Mutating a nanobody against acylphosphatase

The binder covers a helical face of a Betaproteobacteria acylphosphatase, together with the strands and loops beside it. This surface mixes nonpolar isoleucines with histidines and charged side chains. The binder is a nanobody of 122 residues, whose framework supports the variable loops CDR1, CDR2 and CDR3.

Target sequence: MPDAPSSGAPLARHLRISGKVQGVGYRIAFEQQARTLGLAGWVRNRLDGSVEALVAGEPKAIEAIIIWSHHGPAAAQVEDVAIIDAGDTALEPGKFERLRTA

Starting binder: ELQLVESGGGLVQAGGSLTVSCAASGFTLSDYAMGWSRQAPGKERELVAGILTDGITLYADTVKGRFTISRDNAKNTLYLQMNSLKPEDTAMYYCARFPTRDGGDGDQGAYWGQGTQVTVSG

Predicted starting complex, target first:
Amino acid sequence: MPDAPSSGAPLARHLRISGKVQGVGYRIAFEQQARTLGLAGWVRNRLDGSVEALVAGEPKAIEAIIIWSHHGPAAAQVEDVAIIDAGDTALEPGKFERLRTA
Amino acid sequence: ELQLVESGGGLVQAGGSLTVSCAASGFTLSDYAMGWSRQAPGKERELVAGILTDGITLYADTVKGRFTISRDNAKNTLYLQMNSLKPEDTAMYYCARFPTRDGGDGDQGAYWGQGTQVTVSG
């Protein structure tokens, strides 16, 4: 994907992904997509069965991962991806992590 | 009011071509990332092609070089041109509007059309 020339603050989005999304490789696949797209942030399982992610970077990369997140890896059955307010969590540029289940 | 109506599906022989359309109403199509997904019987829905708000396109590896996504903003219509069709392209094809920002008070998730059937016979 072409990179946008931008010197401004990166865009951030907080995602909640629901469906059959745990135990199917979703977090690992999400991390791989995020790294390929150059996004910073994190992904984790939630105790309610959903996957939660925070992504930050170029607007086009965020749009691309939102599209991808509605499908996930082949074993996933994604019912919904909600965009919620990103909150105040600080992110290190260029760093994407898988966090512990919470 | 908000609607995505797919059309143009049908039966086509392998190697043939087909264009499916998605007429959008109730919103401006170019304000959202849009896409085409497909679901074959017994399989999960998979992304086929996407078009970002700035016009950049994305394709699944299985269709790259054969399918083209485009939009006509004056007609508020999304298209998928499918060439060199194979039997494995047989599926219900869905138009989708993907959220690009938070939805305020509600969960705005993706909005899906009802789909148009594409059947490719060998």
């Amino acid at each position: 994907m072409p990179d946008a020339p931008s010197s401004g603050a990166p865009l951030a989005r907080h995602l909640r992904i629901s469906g059959k999304v745990q135990g199917v490789g979703y977090r690992i696949a999400f991390e791989q997509q995020a790294r390929t797209l150059g996004l910073a942030g994190w992904v984790r399982n939630r105790l309610d069965g959903s996957v939660e992610a925070l992504v930050a970077g170029e607007p086009k990369a965020i749009e691309a991962i939102i599209i991808w997140s509605h499908h996930g890896p082949a074993a996933a059955q994604v019912e919904d991806v909600a965009i919620i307010d990103a909150g105040d969590t600080a992110l290190e540029p260029g760093k994407f992590e898988r966090l512990r289940t919470a | 009011e908000l609607q995505l109506v797919e059309s143009g599906g049908g039966l086509v022989q392998a190697g043939g071509s087909l264009t499916v359309s998605c007429a959008a109403s109730g919103f401006t199509l170019s304000d959202y990332a849009m896409g085409w997904s497909r679901q074959a019987p017994g399989k999960e829905r998979e992304l086929v092609a996407g078009i970002l708000t700035d016009g950049i396109t994305l394709y699944a590896d299985t269709v790259k070089g054969r399918f083209t996504i485009s939009r006509d903003n004056a007609k508020n219509t999304l298209y998928l041109q499918m060439n060199s069709l194979k039997p494995e392209d047989t599926a219900m094809y869905y138009c989708a509007r993907f959220p690009t920002r938070d939805g305020g008070d509600g969960d705005q998730g993706a909005y899906w059309g009802q789909g148009t059937q594409v059947t490719v016979s060998g």

Numbering runs sequentially along each chain and follows no antibody scheme. All structures and outcomes here are computed predictions, not measurements, and real binding may differ. Every mutation is in the binder, and each variant is built from and compared with the running best, initially the starting binder.

1. Q: What's the binding outcome of leucine 52 to phenylalanine with phenylalanine 98 to leucine? Leu52 in CDR2 rests against target Lys60 and Glu63, and Phe98 in CDR3 against target Ile67, His70 and His71. A: A large predicted reduction, so both are dropped. The binder can no longer be placed reliably. Crowding at 52 or loss of the ring at 98 could be responsible.

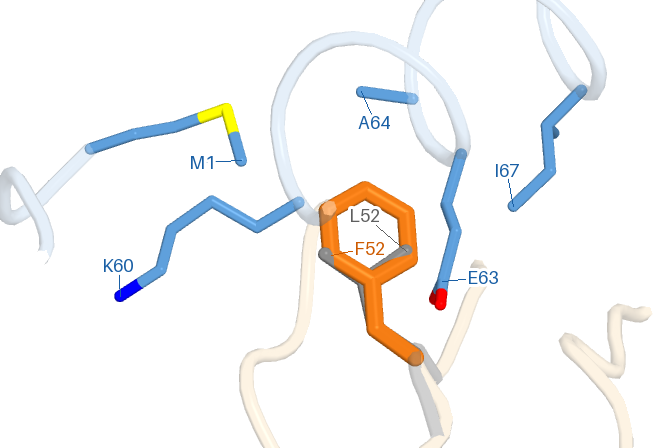
Leucine 52 to phenylalanine, overlaid on the earlier pose near target Lys60, Glu63, Ala64 and Ile67, with the old side chain gray, the new one orange and target residues blue. These views use one predicted model apiece and draw its polar contacts as dashes; the text counts only contacts that most of the models share.

2. Q: Does isoleucine 56 to glutamine, at a CDR2 position lying against target Lys60, make this a weaker binder? A: No, a stronger one is predicted, and it becomes the running best. Gln56 only grazes that lysine. A polar amide may suit this charged edge better than a nonpolar side chain does.

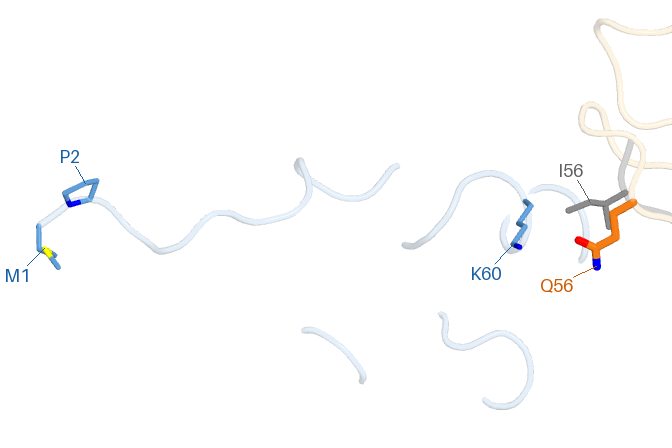
Isoleucine 56 to glutamine, with target Met1, Pro2 and Lys60.

3. Q: Would you keep or drop threonine 53 to histidine? Thr53 in CDR2 sits against target Glu63 and hydrogen bonds to it through both backbone and side chain. A: Drop it; predicted binding suffers badly. No dependable pose emerges. The larger ring probably cannot reproduce the bonding geometry of threonine's hydroxyl.

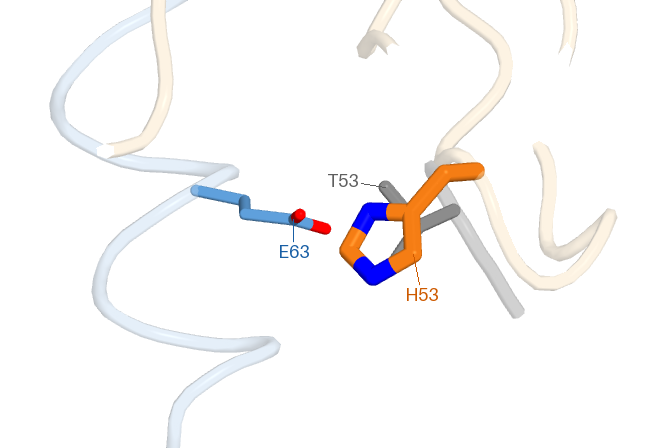
Threonine 53 to histidine, beside target Glu63.

4. Q: What's the verdict on aspartate 105 to tyrosine, at a CDR3 position with no lasting target contact? A: Unfavorable, with weaker predicted binding, so Asp105 stays. Tyrosine finds no consistent partner either, and the contacts do not explain the loss.

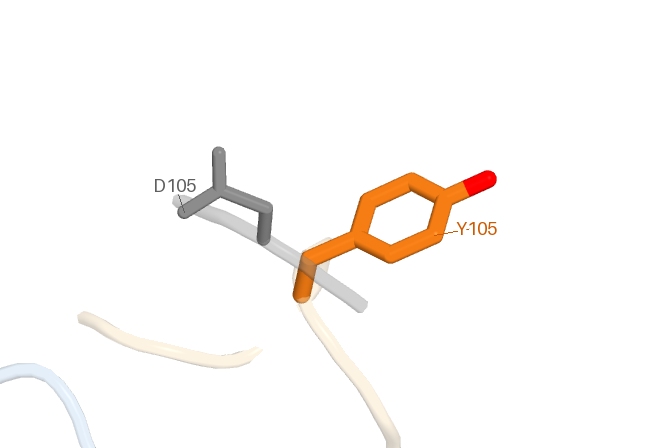
Aspartate 105 to tyrosine, with the old binder overlaid on the new pose and no target residue near enough to draw.

5. Q: Does the glycine 106 to phenylalanine variant retain less affinity than the running best? Gly106 in CDR3 has no regular contact with the target. A: Yes, it is predicted to retain far less and is dropped. Its placement becomes uncertain. Glycine allows backbone shapes that other residues resist, and the loop may need that freedom or lack room for a ring.

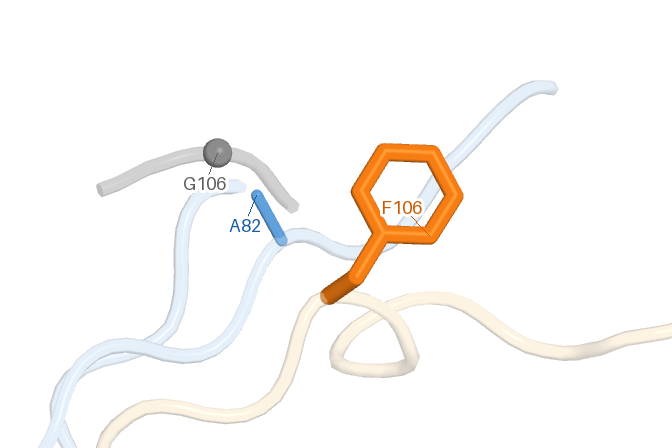
Glycine 106 to phenylalanine, overlaid on the earlier pose near target Ala82.

6. Q: What's the binding verdict on threonine 100 to isoleucine, where CDR3 leans on target Glu63? A: Unfavorable: much weaker predicted binding, so Thr100 stays. The complex has no clear arrangement. Isoleucine keeps the branching but swaps the hydroxyl for a larger hydrocarbon group, plausibly a poor neighbor for a carboxylate.

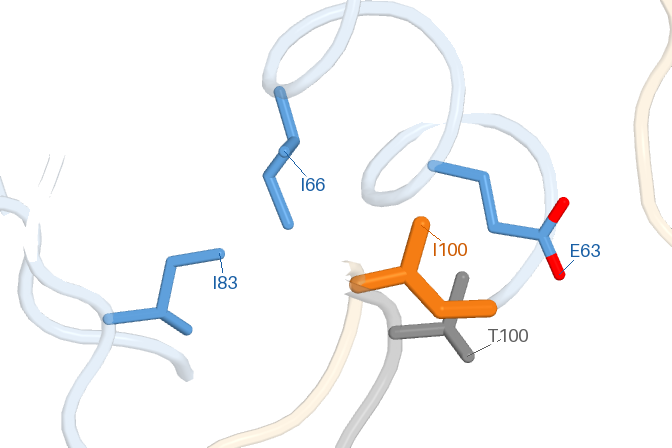
Threonine 100 to isoleucine, with target Glu63, Ile66 and Ile83.

7. Q: What's the binding outcome of alanine 110 to valine, at a CDR3 position touching target His70? A: A steep reduction in modelled binding, so Ala110 stays. The variant has no trustworthy pose. The space beside the histidine may fit a methyl group but not a branched side chain.

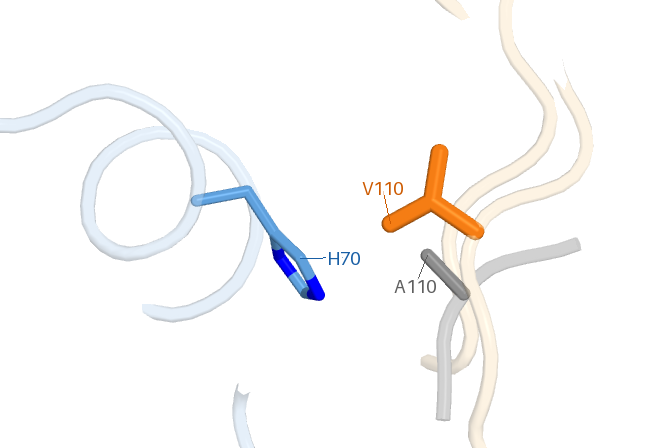
Alanine 110 to valine, beside target His70.

8. Q: Does proline 99 to arginine weaken the binder? Pro99 in CDR3 nestles against target Ile66, His70 and Ile83. A: No, predicted binding strengthens, and this becomes the running best. Arg99 only brushes target Ile66 and Ile83, but binder Thr100 now meets that same Ile66, and the backbone of binder Gly109 hydrogen bonds to target Asp80. Removing proline's constraint may let neighboring residues settle closer.

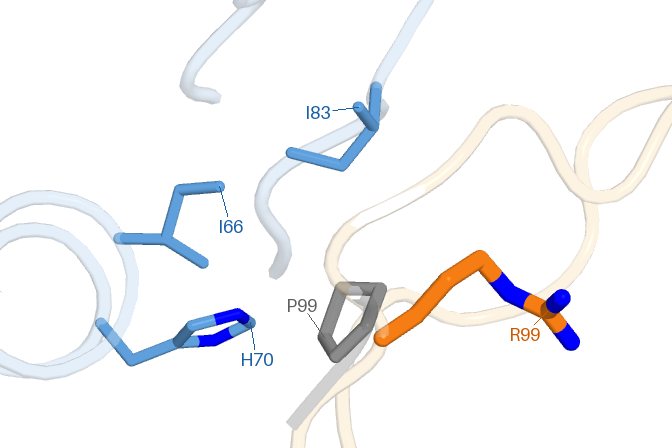
Proline 99 to arginine, with target Ile66, His70 and Ile83.

9. Q: Would you keep or drop phenylalanine 98 to isoleucine, which replaces the CDR3 ring lying on target Ile67, His70 and His71? A: Drop it; binding is expected to suffer greatly. The binder finds no convincing position. Isoleucine is also nonpolar, so the ring's reach and flat face probably matter.

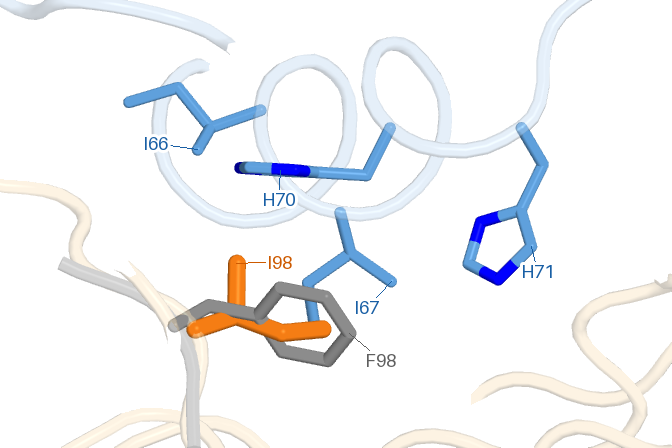
Phenylalanine 98 to isoleucine, overlaid on the earlier pose with target Ile66, Ile67, His70 and His71.

10. Q: What's the verdict on phenylalanine 98 to serine with aspartate 102 to lysine, both in CDR3? Phe98 covers target Ile67, His70 and His71, while Asp102 touches target Ile84. A: Unfavorable, with far weaker predicted binding, and neither is kept. The pose is unresolved. Losing the ring is the likely cause given variant 9, though the lysine's share is unknown.

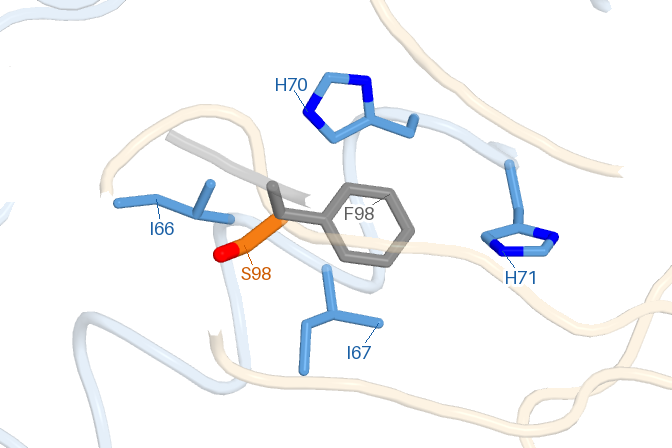
Phenylalanine 98 to serine, with target Ile66, Ile67, His70 and His71.

11. Q: Does the threonine 100 to lysine variant retain less affinity than the running best? Thr100 now contacts target Glu63 and Ile66, and its backbone hydrogen bonds to target Arg13. A: Yes, far less by prediction, so it is dropped. No reliable interface remains to inspect. Although lysine could in principle pair with the glutamate, this result and variant 6 suggest a site too tight for larger side chains.

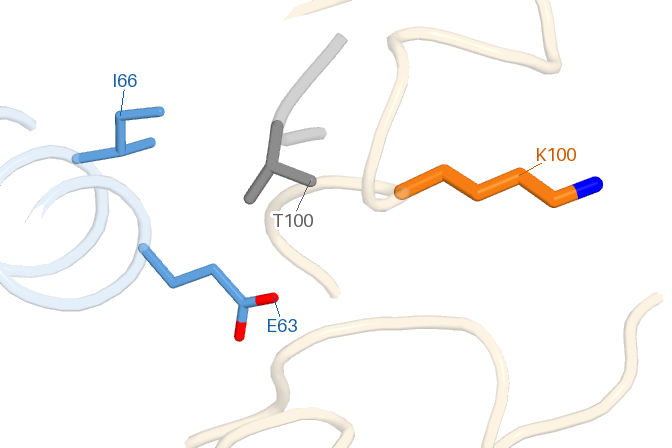
Threonine 100 to lysine, overlaid on the earlier pose with target Glu63 and Ile66.

12. Q: What's the binding verdict on glutamine 56 to serine with aspartate 102 to proline? Gln56 skims target Lys60, and Asp102 touches target Ile84. A: Favorable: stronger predicted binding, and both enter the running best. Ser56 still skims the lysine, while Pro102 lies against target Arg13, Ile83, Ile84 and Asp85. Broader packing and removal of a negative charge near target Asp85 may help, but neither mutation is tested alone.

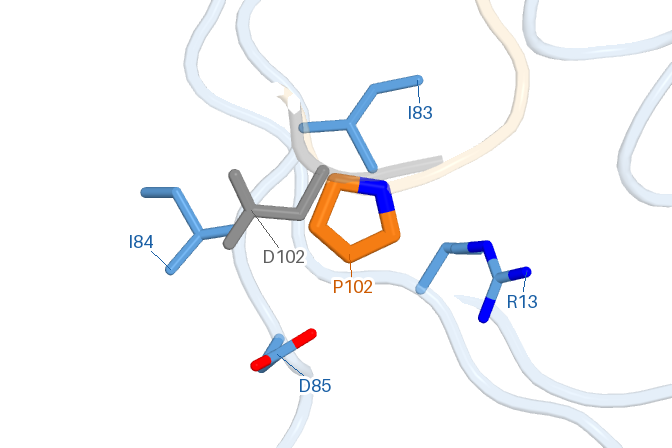
Aspartate 102 to proline, with target Arg13, Ile83, Ile84 and Asp85.

13. Q: What's the binding outcome of aspartate 54 to glutamate, at a CDR2 position that now scarcely reaches target Lys60? A: No meaningful predicted shift, so Asp54 stays. The longer glutamate rests on the lysine with the same negative charge, but contact between such flexible side chains may be worth little.

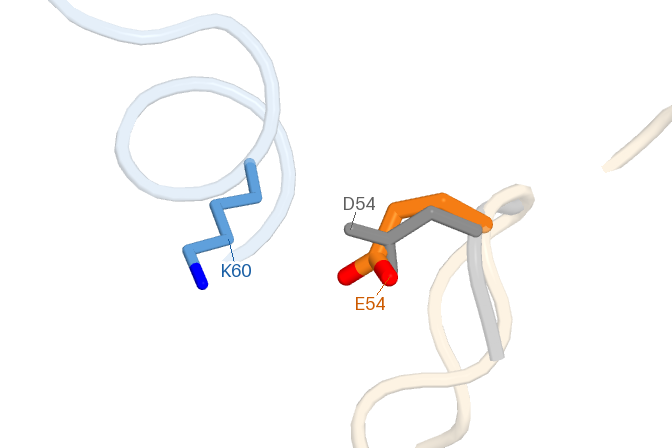
Aspartate 54 to glutamate, beside target Lys60.

14. Q: Does methionine 34 to tyrosine with proline 102 to histidine make a weaker binder? Met34 in CDR1 grazes target Ile67, and Pro102 contacts target Arg13, Ile83, Ile84 and Asp85. A: No, predicted binding is about unchanged, and neither is carried forward. Tyr34 remains marginal, and His102 keeps proline's partners except the arginine. Target Lys60 gains a salt bridge to binder Asp54 and a hydrogen bond to binder Ser56. Meanwhile, binder Thr100 leaves target Ile66, and binder Gly109 loses a backbone hydrogen bond to target His70. Gains and losses may cancel.

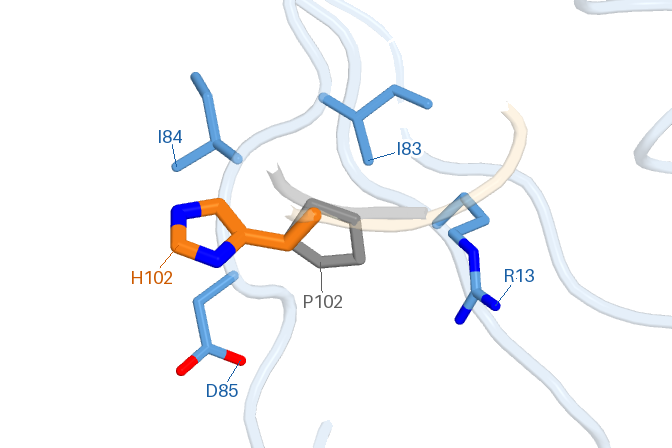
Proline 102 to histidine, with target Arg13, Ile83, Ile84 and Asp85.

15. Q: Would you keep or drop serine 56 to glycine, where CDR2 lightly touches target Lys60? A: Either way; predicted binding hardly shifts, and Ser56 stays. Glycine makes no persistent contact, suggesting that serine's side chain contributes little directly.

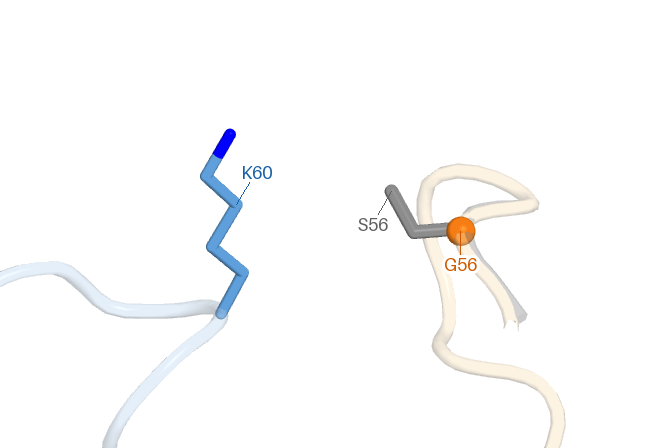
Serine 56 to glycine, beside target Lys60.

16. Q: What's the verdict on leucine 52 to tyrosine with alanine 110 to serine? Leu52 meets target Lys60 and Glu63, and Ala110 meets target His70. A: Unfavorable, with much weaker computed binding, so both are dropped. The binding position is left in doubt. Extra bulk at 52, a hydroxyl at 110, or both may spoil a close fit.

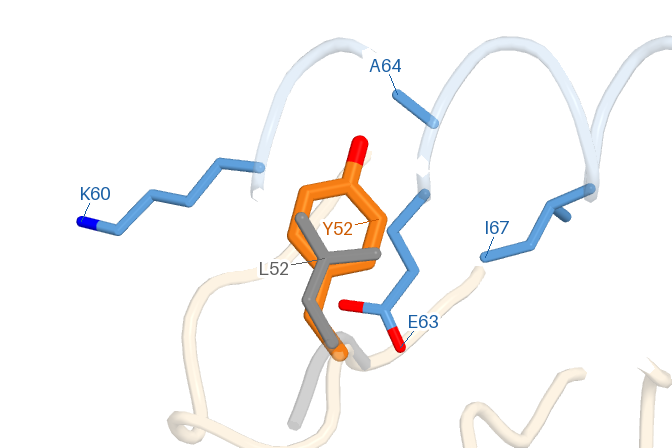
Leucine 52 to tyrosine, with target Lys60, Glu63, Ala64 and Ile67.

17. Q: Does the arginine 101 to glutamate variant retain less affinity than the running best? Arg101 in CDR3 holds its positive charge near target Arg13. A: No, it is predicted to retain about the same, and Arg101 stays. Glu101 brushes target Arg13 and Ile83, and binder Gly103 gains a hydrogen bond to target Ile83, backbone to backbone. These changes look helpful, so the contacts leave the flat result unexplained.

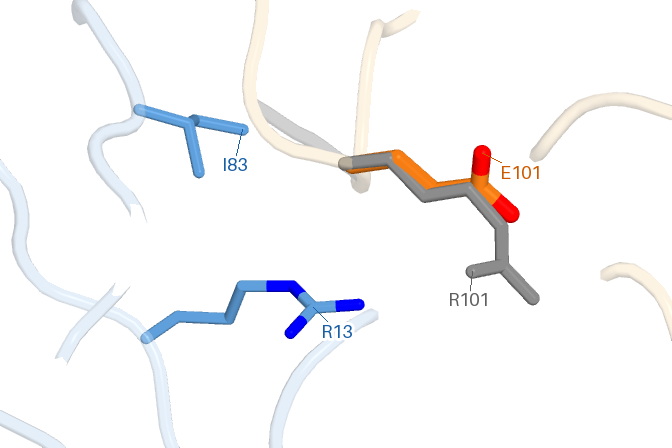
Arginine 101 to glutamate, with target Arg13 and Ile83.

18. Q: What's the binding verdict on leucine 52 to tyrosine with threonine 100 to isoleucine? Leu52 touches target Lys60 and Glu63, while Thr100 touches target Glu63 and Ile66 and bonds through its backbone to target Arg13. A: Unfavorable: far weaker predicted binding, and neither is kept. No pose is well supported. Ile100 alone is damaging in variant 6 and could account for this loss, leaving tyrosine's role unclear.

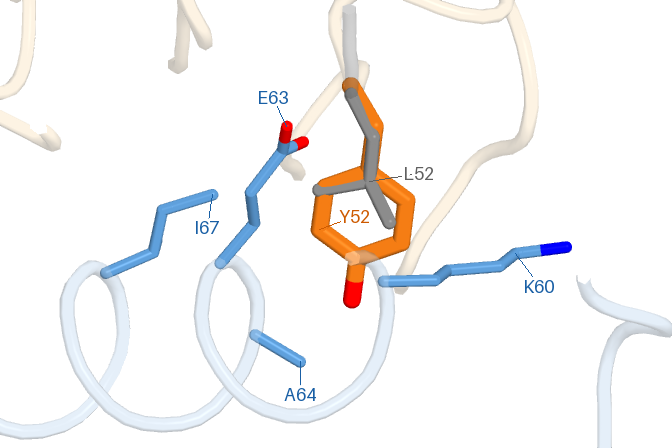
Leucine 52 to tyrosine, near target Lys60, Glu63, Ala64 and Ile67.

19. Q: What's the binding outcome of leucine 58 to isoleucine, where CDR2 rests on target Ala64? A: No meaningful shift is predicted, so Leu58 stays. Ile58 reaches target Ile67 as well, while binder Gly109 loses its backbone hydrogen bond to target His70. Either nonpolar side chain seems to serve.

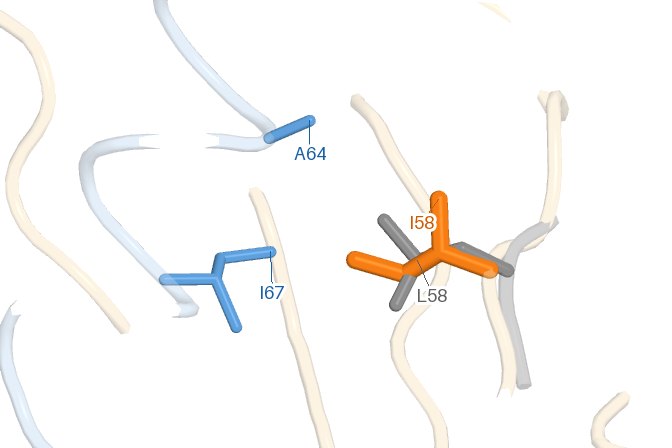
Leucine 58 to isoleucine, with target Ala64 and Ile67.

The best design overall is variant 12, which differs from the start by isoleucine 56 to serine, proline 99 to arginine and aspartate 102 to proline. It is predicted to bind far better than the starting binder, and its interface is modelled with confidence.

Final binder: ELQLVESGGGLVQAGGSLTVSCAASGFTLSDYAMGWSRQAPGKERELVAGILTDGSTLYADTVKGRFTISRDNAKNTLYLQMNSLKPEDTAMYYCARFRTRPGGDGDQGAYWGQGTQVTVSG

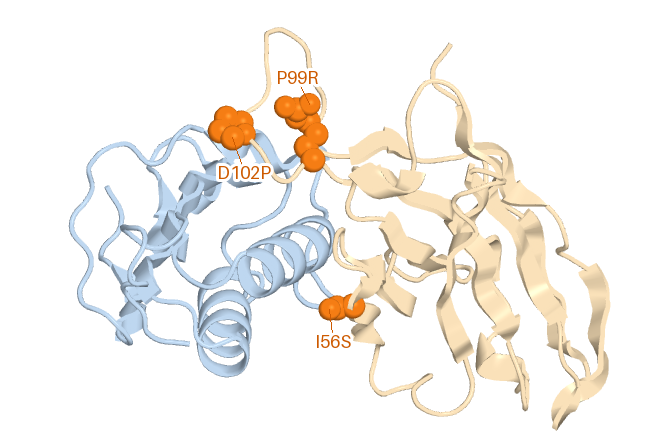
The whole final complex, with the target pale blue, the binder pale orange and side chains that differ from the start as orange spheres.

For this target, the predictions favor a binder with the aromatic Phe98 over target Ile67, His70 and His71, compact hydroxyl-bearing threonines at 53 and 100 beside target Glu63, and a small alanine at 110 against target His70. Binder Ala33, Leu47 and Leu58 add nonpolar contact along the helix, while framework Ser37 and Glu44 hydrogen bond to target His71 and Gln77, respectively. Of these supporting positions, only 58 is varied, and isoleucine does about as well there.

The predictions also favor arginine over proline at binder position 99, and a polar or small residue at 56. Proline at 102 fits against target Ile83 through Asp85, though its benefit is seen only alongside Ser56. Contacts with target Lys60 appear to matter less.

The mutations they disfavor remove the ring at binder position 98, enlarge 53, 100 or 110, or put aromatic side chains at 105 or 106, even though those two positions make no lasting contact. Leucine remains the cautious choice at 52, where aromatic replacements fare badly but are never tested alone.